Target, a PqqD family protein from Alphaproteobacteria: MALSRISEVVRRPHPLEAAVGDTQVLLDAEQGLYFGLNAVAAGIWRRLEQPLRVDDLCRMLGAEYAAAPARIEEDVLAFLTRLEAQNLIEIRA

Starting binder, a nanobody (VHH): DVQLVESGGGLVQPGGSLRLSCAASESIISTNFMAWYRQGPGEQRELVAVIIPNGIKLYADSVKGRFTISRDNAKNMVYLLMSNLRPEDTAVYYCNRLNAGPWGQGTQVTVSS

The target site comprises strand residues L16, E17, A18, V20, V25, L26, L27, G32 and Y34 and the loop A29–Q31. The nanobody, numbered sequentially rather than by an antibody scheme, initially covers the strands mainly with F33 in CDR1 and V50, I52, I56 and L58 in CDR2. Its CDR3 residues L98 and N99 meet the loop. All structures and binding effects here are computed, not measured, and may be mistaken. Mutations always refer to the binder.

## Step 1: N54E+G101R

N54E+G101R is predicted to be helpful and becomes the current lead. CDR2 position 54 only grazes target Y34 as either asparagine or glutamate, and CDR3 position 101 has no stable target contact before or after. The contacts do not explain the gain, and neither mutation can be credited alone.

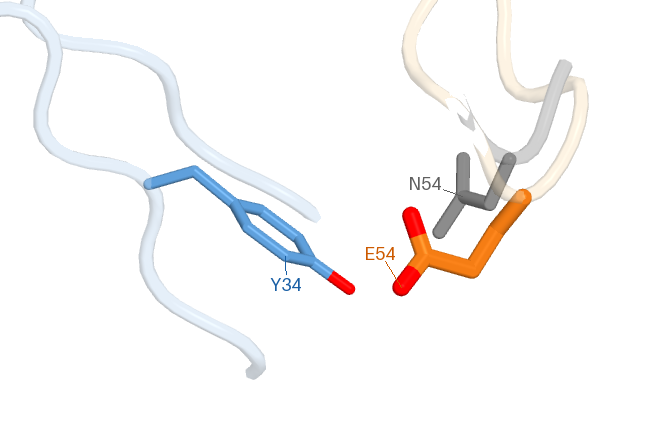
N54E near target Y34, with the old side chain in gray, the new one in orange and target residues in blue. Only one of the repeated predictions is pictured each time, with dashes for its possible hydrogen bonds; only those that persist from model to model count as bonds in the text.

## Step 2: L58F

L58F is also predicted to help and is carried forward. The leucine rests against target L16, E17, A18 and L27; phenylalanine keeps these and reaches V25 and L26. Its broad ring probably covers this largely nonpolar strand surface more fully. Elsewhere, binder F33 gains contact with target G32, while binder L47 and L98 lose target L16 and L27, respectively.

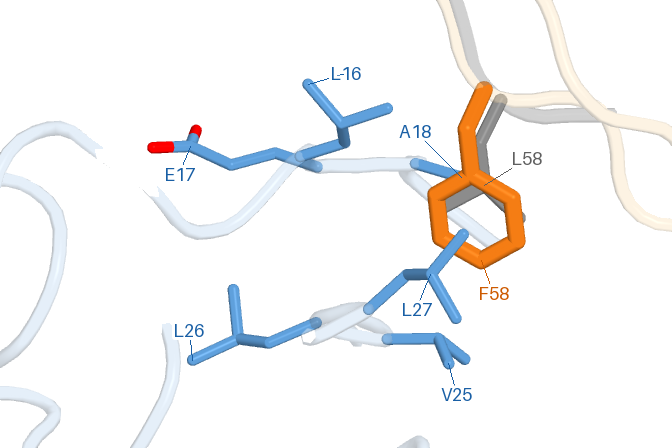
L58F with target L16, E17, A18 and V25–L27.

## Step 3: K57W+F58M

K57W+F58M is predicted to be very harmful, leaving no reliable binding pose. In the current lead, CDR2 residue K57 only brushes target A18, whereas F58 spans the strands. Flexible methionine may be a poor substitute for the ring, though the bulky tryptophan could also contribute.

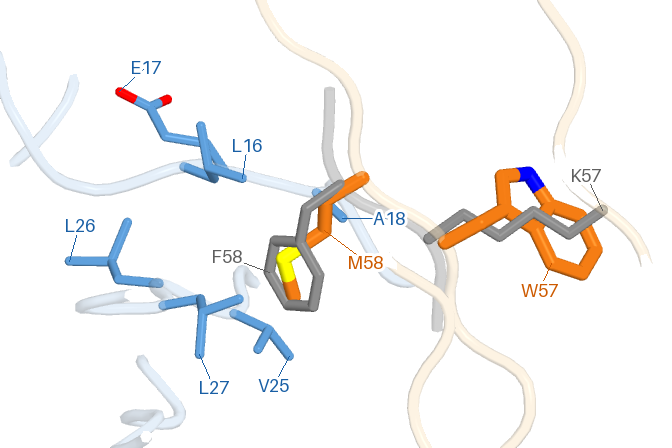
K57W+F58M with target L16–A18 and V25–L27.

## Step 4: K57R+N99G

The prediction for K57R+N99G is harmful. Arginine keeps the charge of lysine and its marginal contact with target A18. Glycine loses the hydrogen bonds from N99 to the backbone of target A29 and E30, and binder F33 slips off target G32. The lost bonds are the likelier cause, although the pair is not separated.

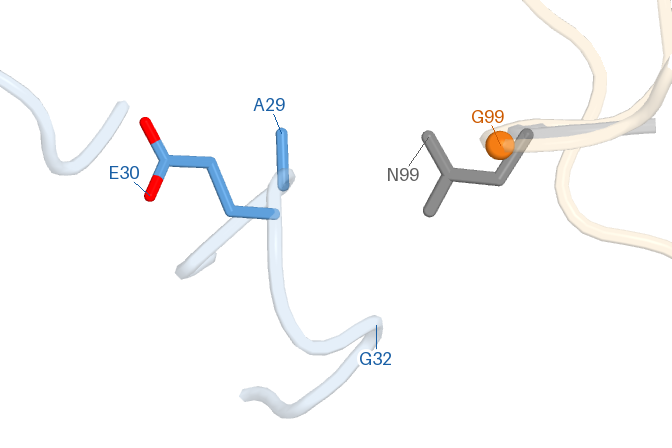
N99G beside target A29, E30 and G32.

## Step 5: F58G+Y59T

F58G+Y59T is predicted to do severe harm, and the binder can no longer be placed with confidence. Glycine removes the whole ring from the strand surface, which probably matters more than replacing neighboring Y59, a residue that hardly reaches target L16.

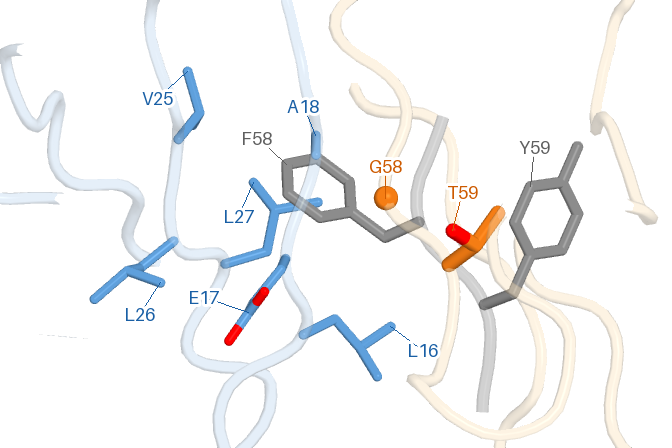
F58G+Y59T with target L16–A18 and V25–L27.

## Step 6: F58E

F58E alone is predicted to be very harmful, again without a dependable pose. Glutamate would put a negative charge among the target's nonpolar side chains and near its E17, presumably giving up both ring packing and contact with water.

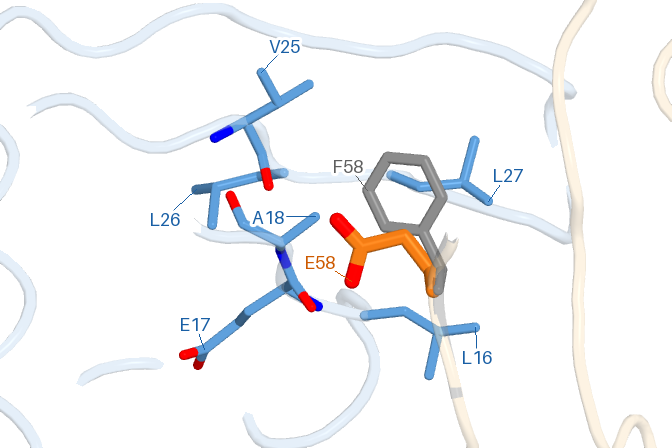
F58E laid onto the earlier design's pose, with target L16–A18 and V25–L27.

## Step 7: A100G

A100G is predicted to be harmless but brings no clear gain, so it is not kept. Neither residue at this CDR3 position has a lasting contact with the target, which may be why the methyl group is dispensable.

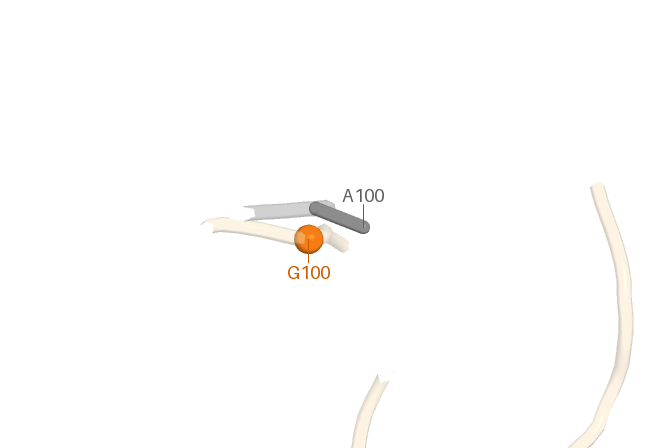
A100G, with no target residue close enough to be drawn.

## Step 8: F33I+F58A

Substantial harm is predicted for F33I+F58A. Isoleucine at 33 retains target G32 and Y34 but loses L27. Alanine at 58 reaches only target L16, which binder L47 also touches again. The exposed strand surface is a plausible cause, but the two effects are not isolated.

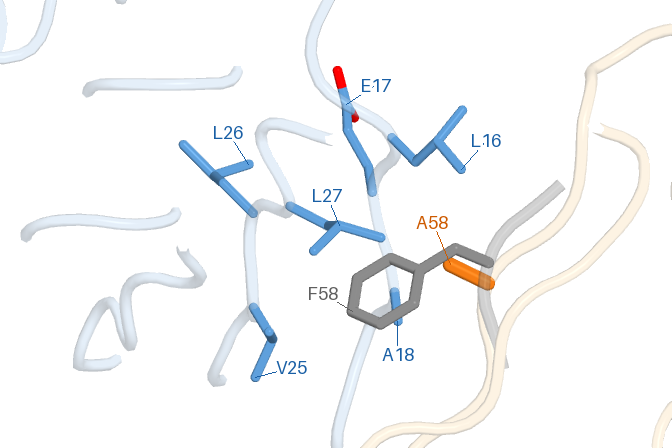
F58A with target L16–A18 and V25–L27.

## Step 9: K57V

K57V is predicted to be essentially neutral, and the current lead stands. Valine, like lysine, merely skims target A18, suggesting that the interface needs neither length nor positive charge here.

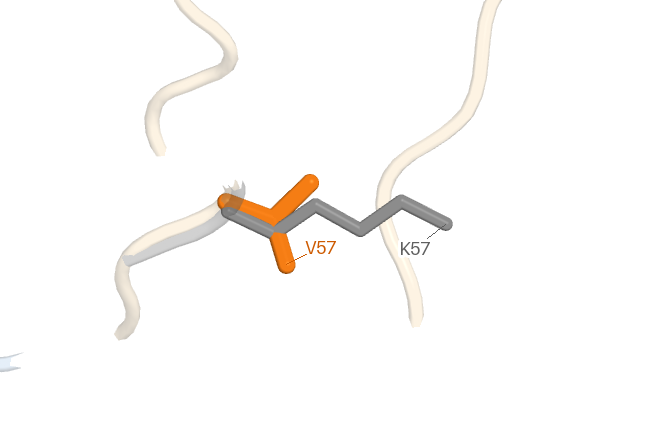
K57V, with no target residue near enough to be shown.

## Step 10: V50D+I56A

V50D+I56A is predicted to be highly harmful and yields no trustworthy pose. In the current lead, binder V50 lies against target L27, and I56 against V20 and V25. Aspartate brings charge to one hydrophobic contact while alanine shrinks the other; either could account for the loss.

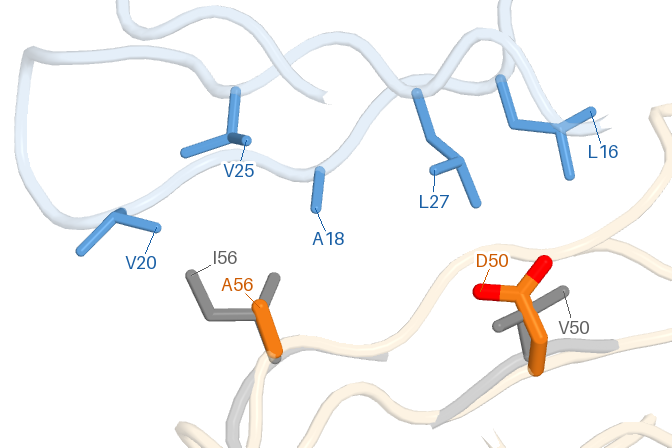
V50D+I56A laid onto the earlier design's pose, with target L16, A18, V20, V25 and L27.

## Step 11: F33L

F33L is predicted to be helpful and joins the current lead. Leucine keeps the contacts with target G32 and Y34 but gives up L27. No new contact explains the gain; a smaller nonpolar side chain may simply fit better while binder V50 and F58 cover target L27.

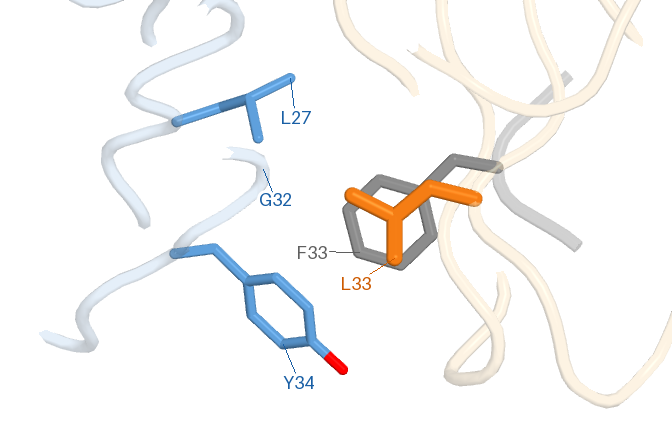
F33L with target L27, G32 and Y34.

## Step 12: F58Y

Although conservative, F58Y is predicted to be very harmful. Tyrosine preserves most of the phenylalanine contacts, loses target L26 and adds a hydrogen bond to the backbone of target V25. Accommodating the hydroxyl may shift the ring or cost more in lost water contact than the bond repays, but the contacts alone do not explain so large a drop.

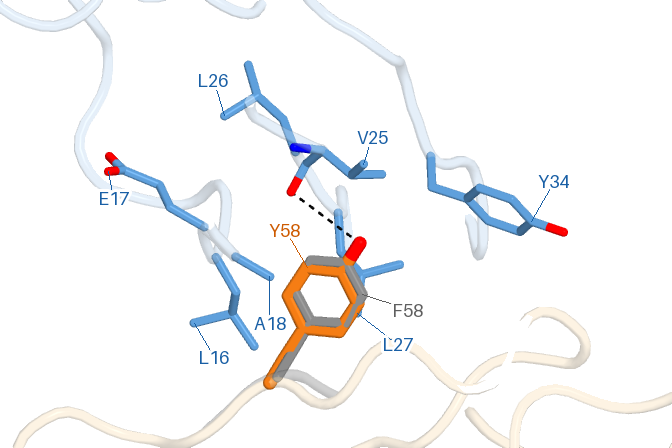
F58Y with target L16–A18, V25–L27 and Y34.

## Step 13: L98F+N99Y

The CDR3 pair L98F+N99Y is predicted to do major harm. Phenylalanine keeps target A29 and adds G32. Tyrosine lies along target E30–G32, and the backbone hydrogen bonds move from A29 and E30 to E30 and Q31. Despite the wider contact, two aromatic rings may crowd this short loop.

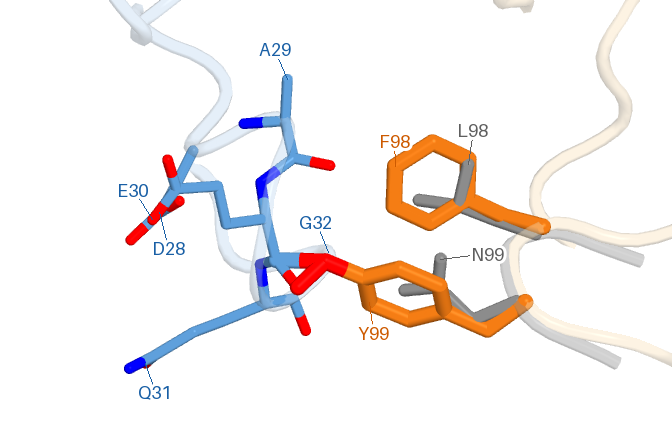
L98F+N99Y against target D28–G32.

## Step 14: F58I

F58I is predicted to be harmful. Isoleucine holds target L16 and L27 but loses E17, A18, V25 and L26. Hydrophobicity alone appears insufficient, since this shorter, branched side chain cannot span the surface as the flat ring does.

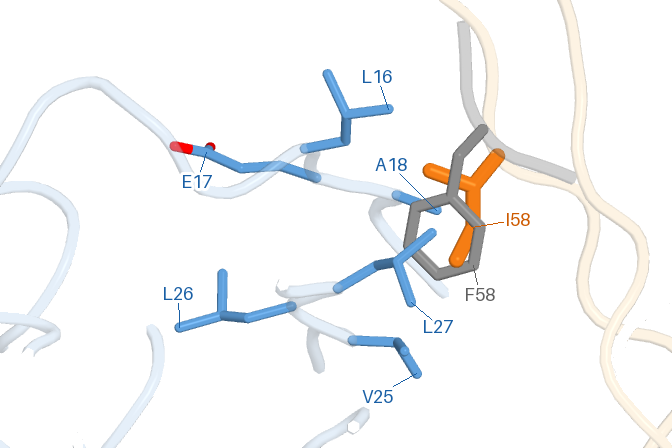
F58I with target L16–A18 and V25–L27.

## Step 15: L33R

For L33R, the predicted effect is harmful. Arginine still contacts target G32 and Y34 and adds a hydrogen bond to the G32 backbone. That bond probably fails to offset placing a charge in a spot that suits leucine.

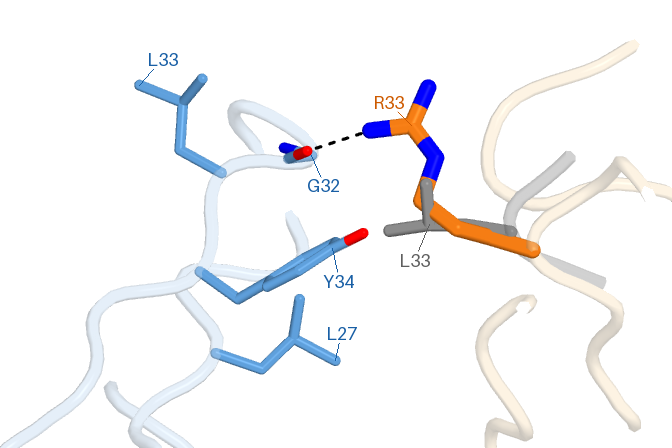
Binder mutation L33R with target L27, G32, L33 and Y34.

## Step 16: I29V+L33N

I29V+L33N is likewise predicted to be harmful. CDR1 position 29 makes no consistent target contact with either side chain. Asparagine at 33 bonds to the backbone of target G32 but loses the packing against G32 and Y34, which is the more likely source of the decline.

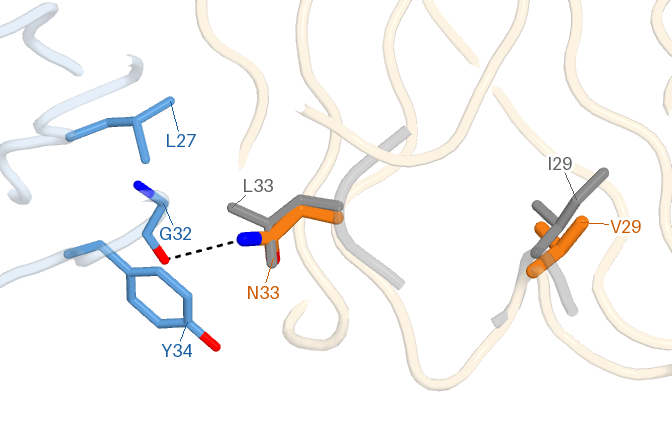
I29V+L33N with target L27, G32 and Y34.

## Step 17: F58G+N99S

F58G+N99S is predicted to be severely harmful, with no credible pose. It removes the ring from the target strands and shortens the side chain that bonds to the backbone of target A29 and E30. Since the other F58G variant also loses its pose, the effect of serine cannot be judged.

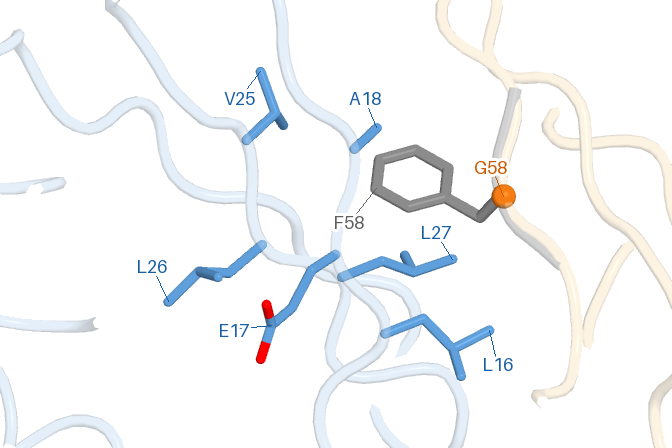
F58G laid onto the earlier design's pose, with target L16–A18 and V25–L27.

## Step 18: I29V+R101D

I29V+R101D is predicted to be harmless, with no clear benefit, and is not adopted. Neither position engages the target steadily before or after. The tolerated charge reversal suggests that arginine at 101 is not essential, and the tolerated valine points further to L33N in step 16.

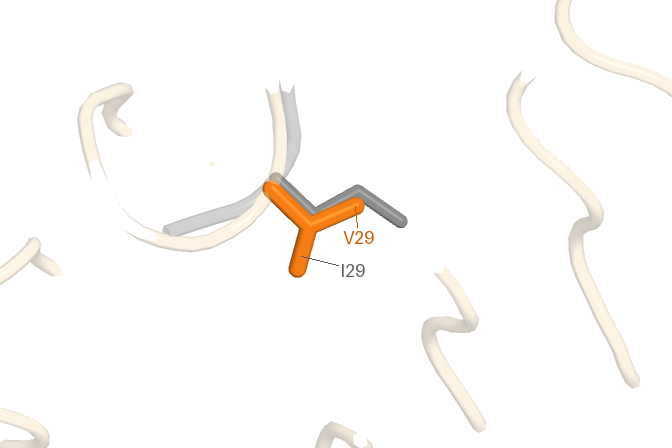
I29V, with no target residue within drawing range.

## Final design

The best design is the lead from step 11, carrying F33L+N54E+L58F+G101R. It is predicted to bind far better than the start, with a confidently modelled interface. In this model, binder E54 packs against target Y34 and hydrogen-bonds to it, contacts not evident at step 1.

Final sequence: DVQLVESGGGLVQPGGSLRLSCAASESIISTNLMAWYRQGPGEQRELVAVIIPEGIKFYADSVKGRFTISRDNAKNMVYLLMSNLRPEDTAVYYCNRLNARPWGQGTQVTVSS

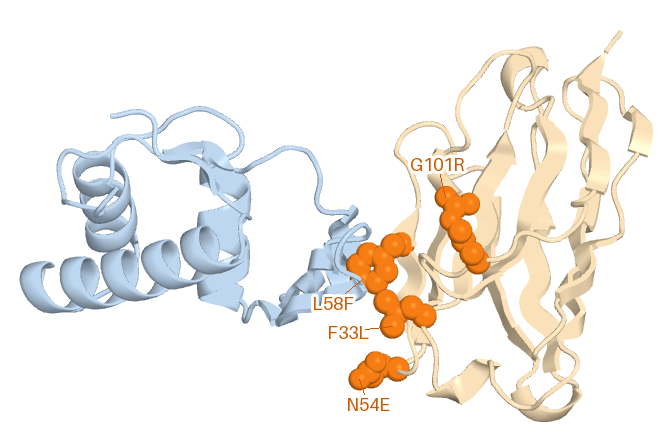
The final complex, with the target in pale blue, the binder in pale orange and side chains that differ from the start as orange spheres.

## What the target favors

The predictions favor, above all, phenylalanine at binder position 58, spread across target L16–A18 and V25–L27. Leucine and isoleucine cover less and fare worse, while glutamate and even tyrosine are strongly disfavored. Every variant with glycine, alanine or methionine there also fares badly, though each carries a second mutation.

Around that ring, the models favor nonpolar support: binder V50 on target L27, I56 on V20 and V25, and I52 on Y34, with E54 as a polar partner for that tyrosine. Position 33 does best with leucine against target G32 and Y34. At the target loop, the preferred pair is L98 on A29 and N99 bonding to the A29 and E30 backbone, although the evidence for positions 50, 54, 56, 98 and 99 comes only from paired mutations, and I52 is never varied. Binder positions 29, 57, 100 and 101 tolerate some substitution.

The predictions argue against charging or shrinking the central hydrophobic contacts and against enlarging both loop-facing residues together. They also disfavor polar replacements at 33 or 58, even when these add a backbone hydrogen bond.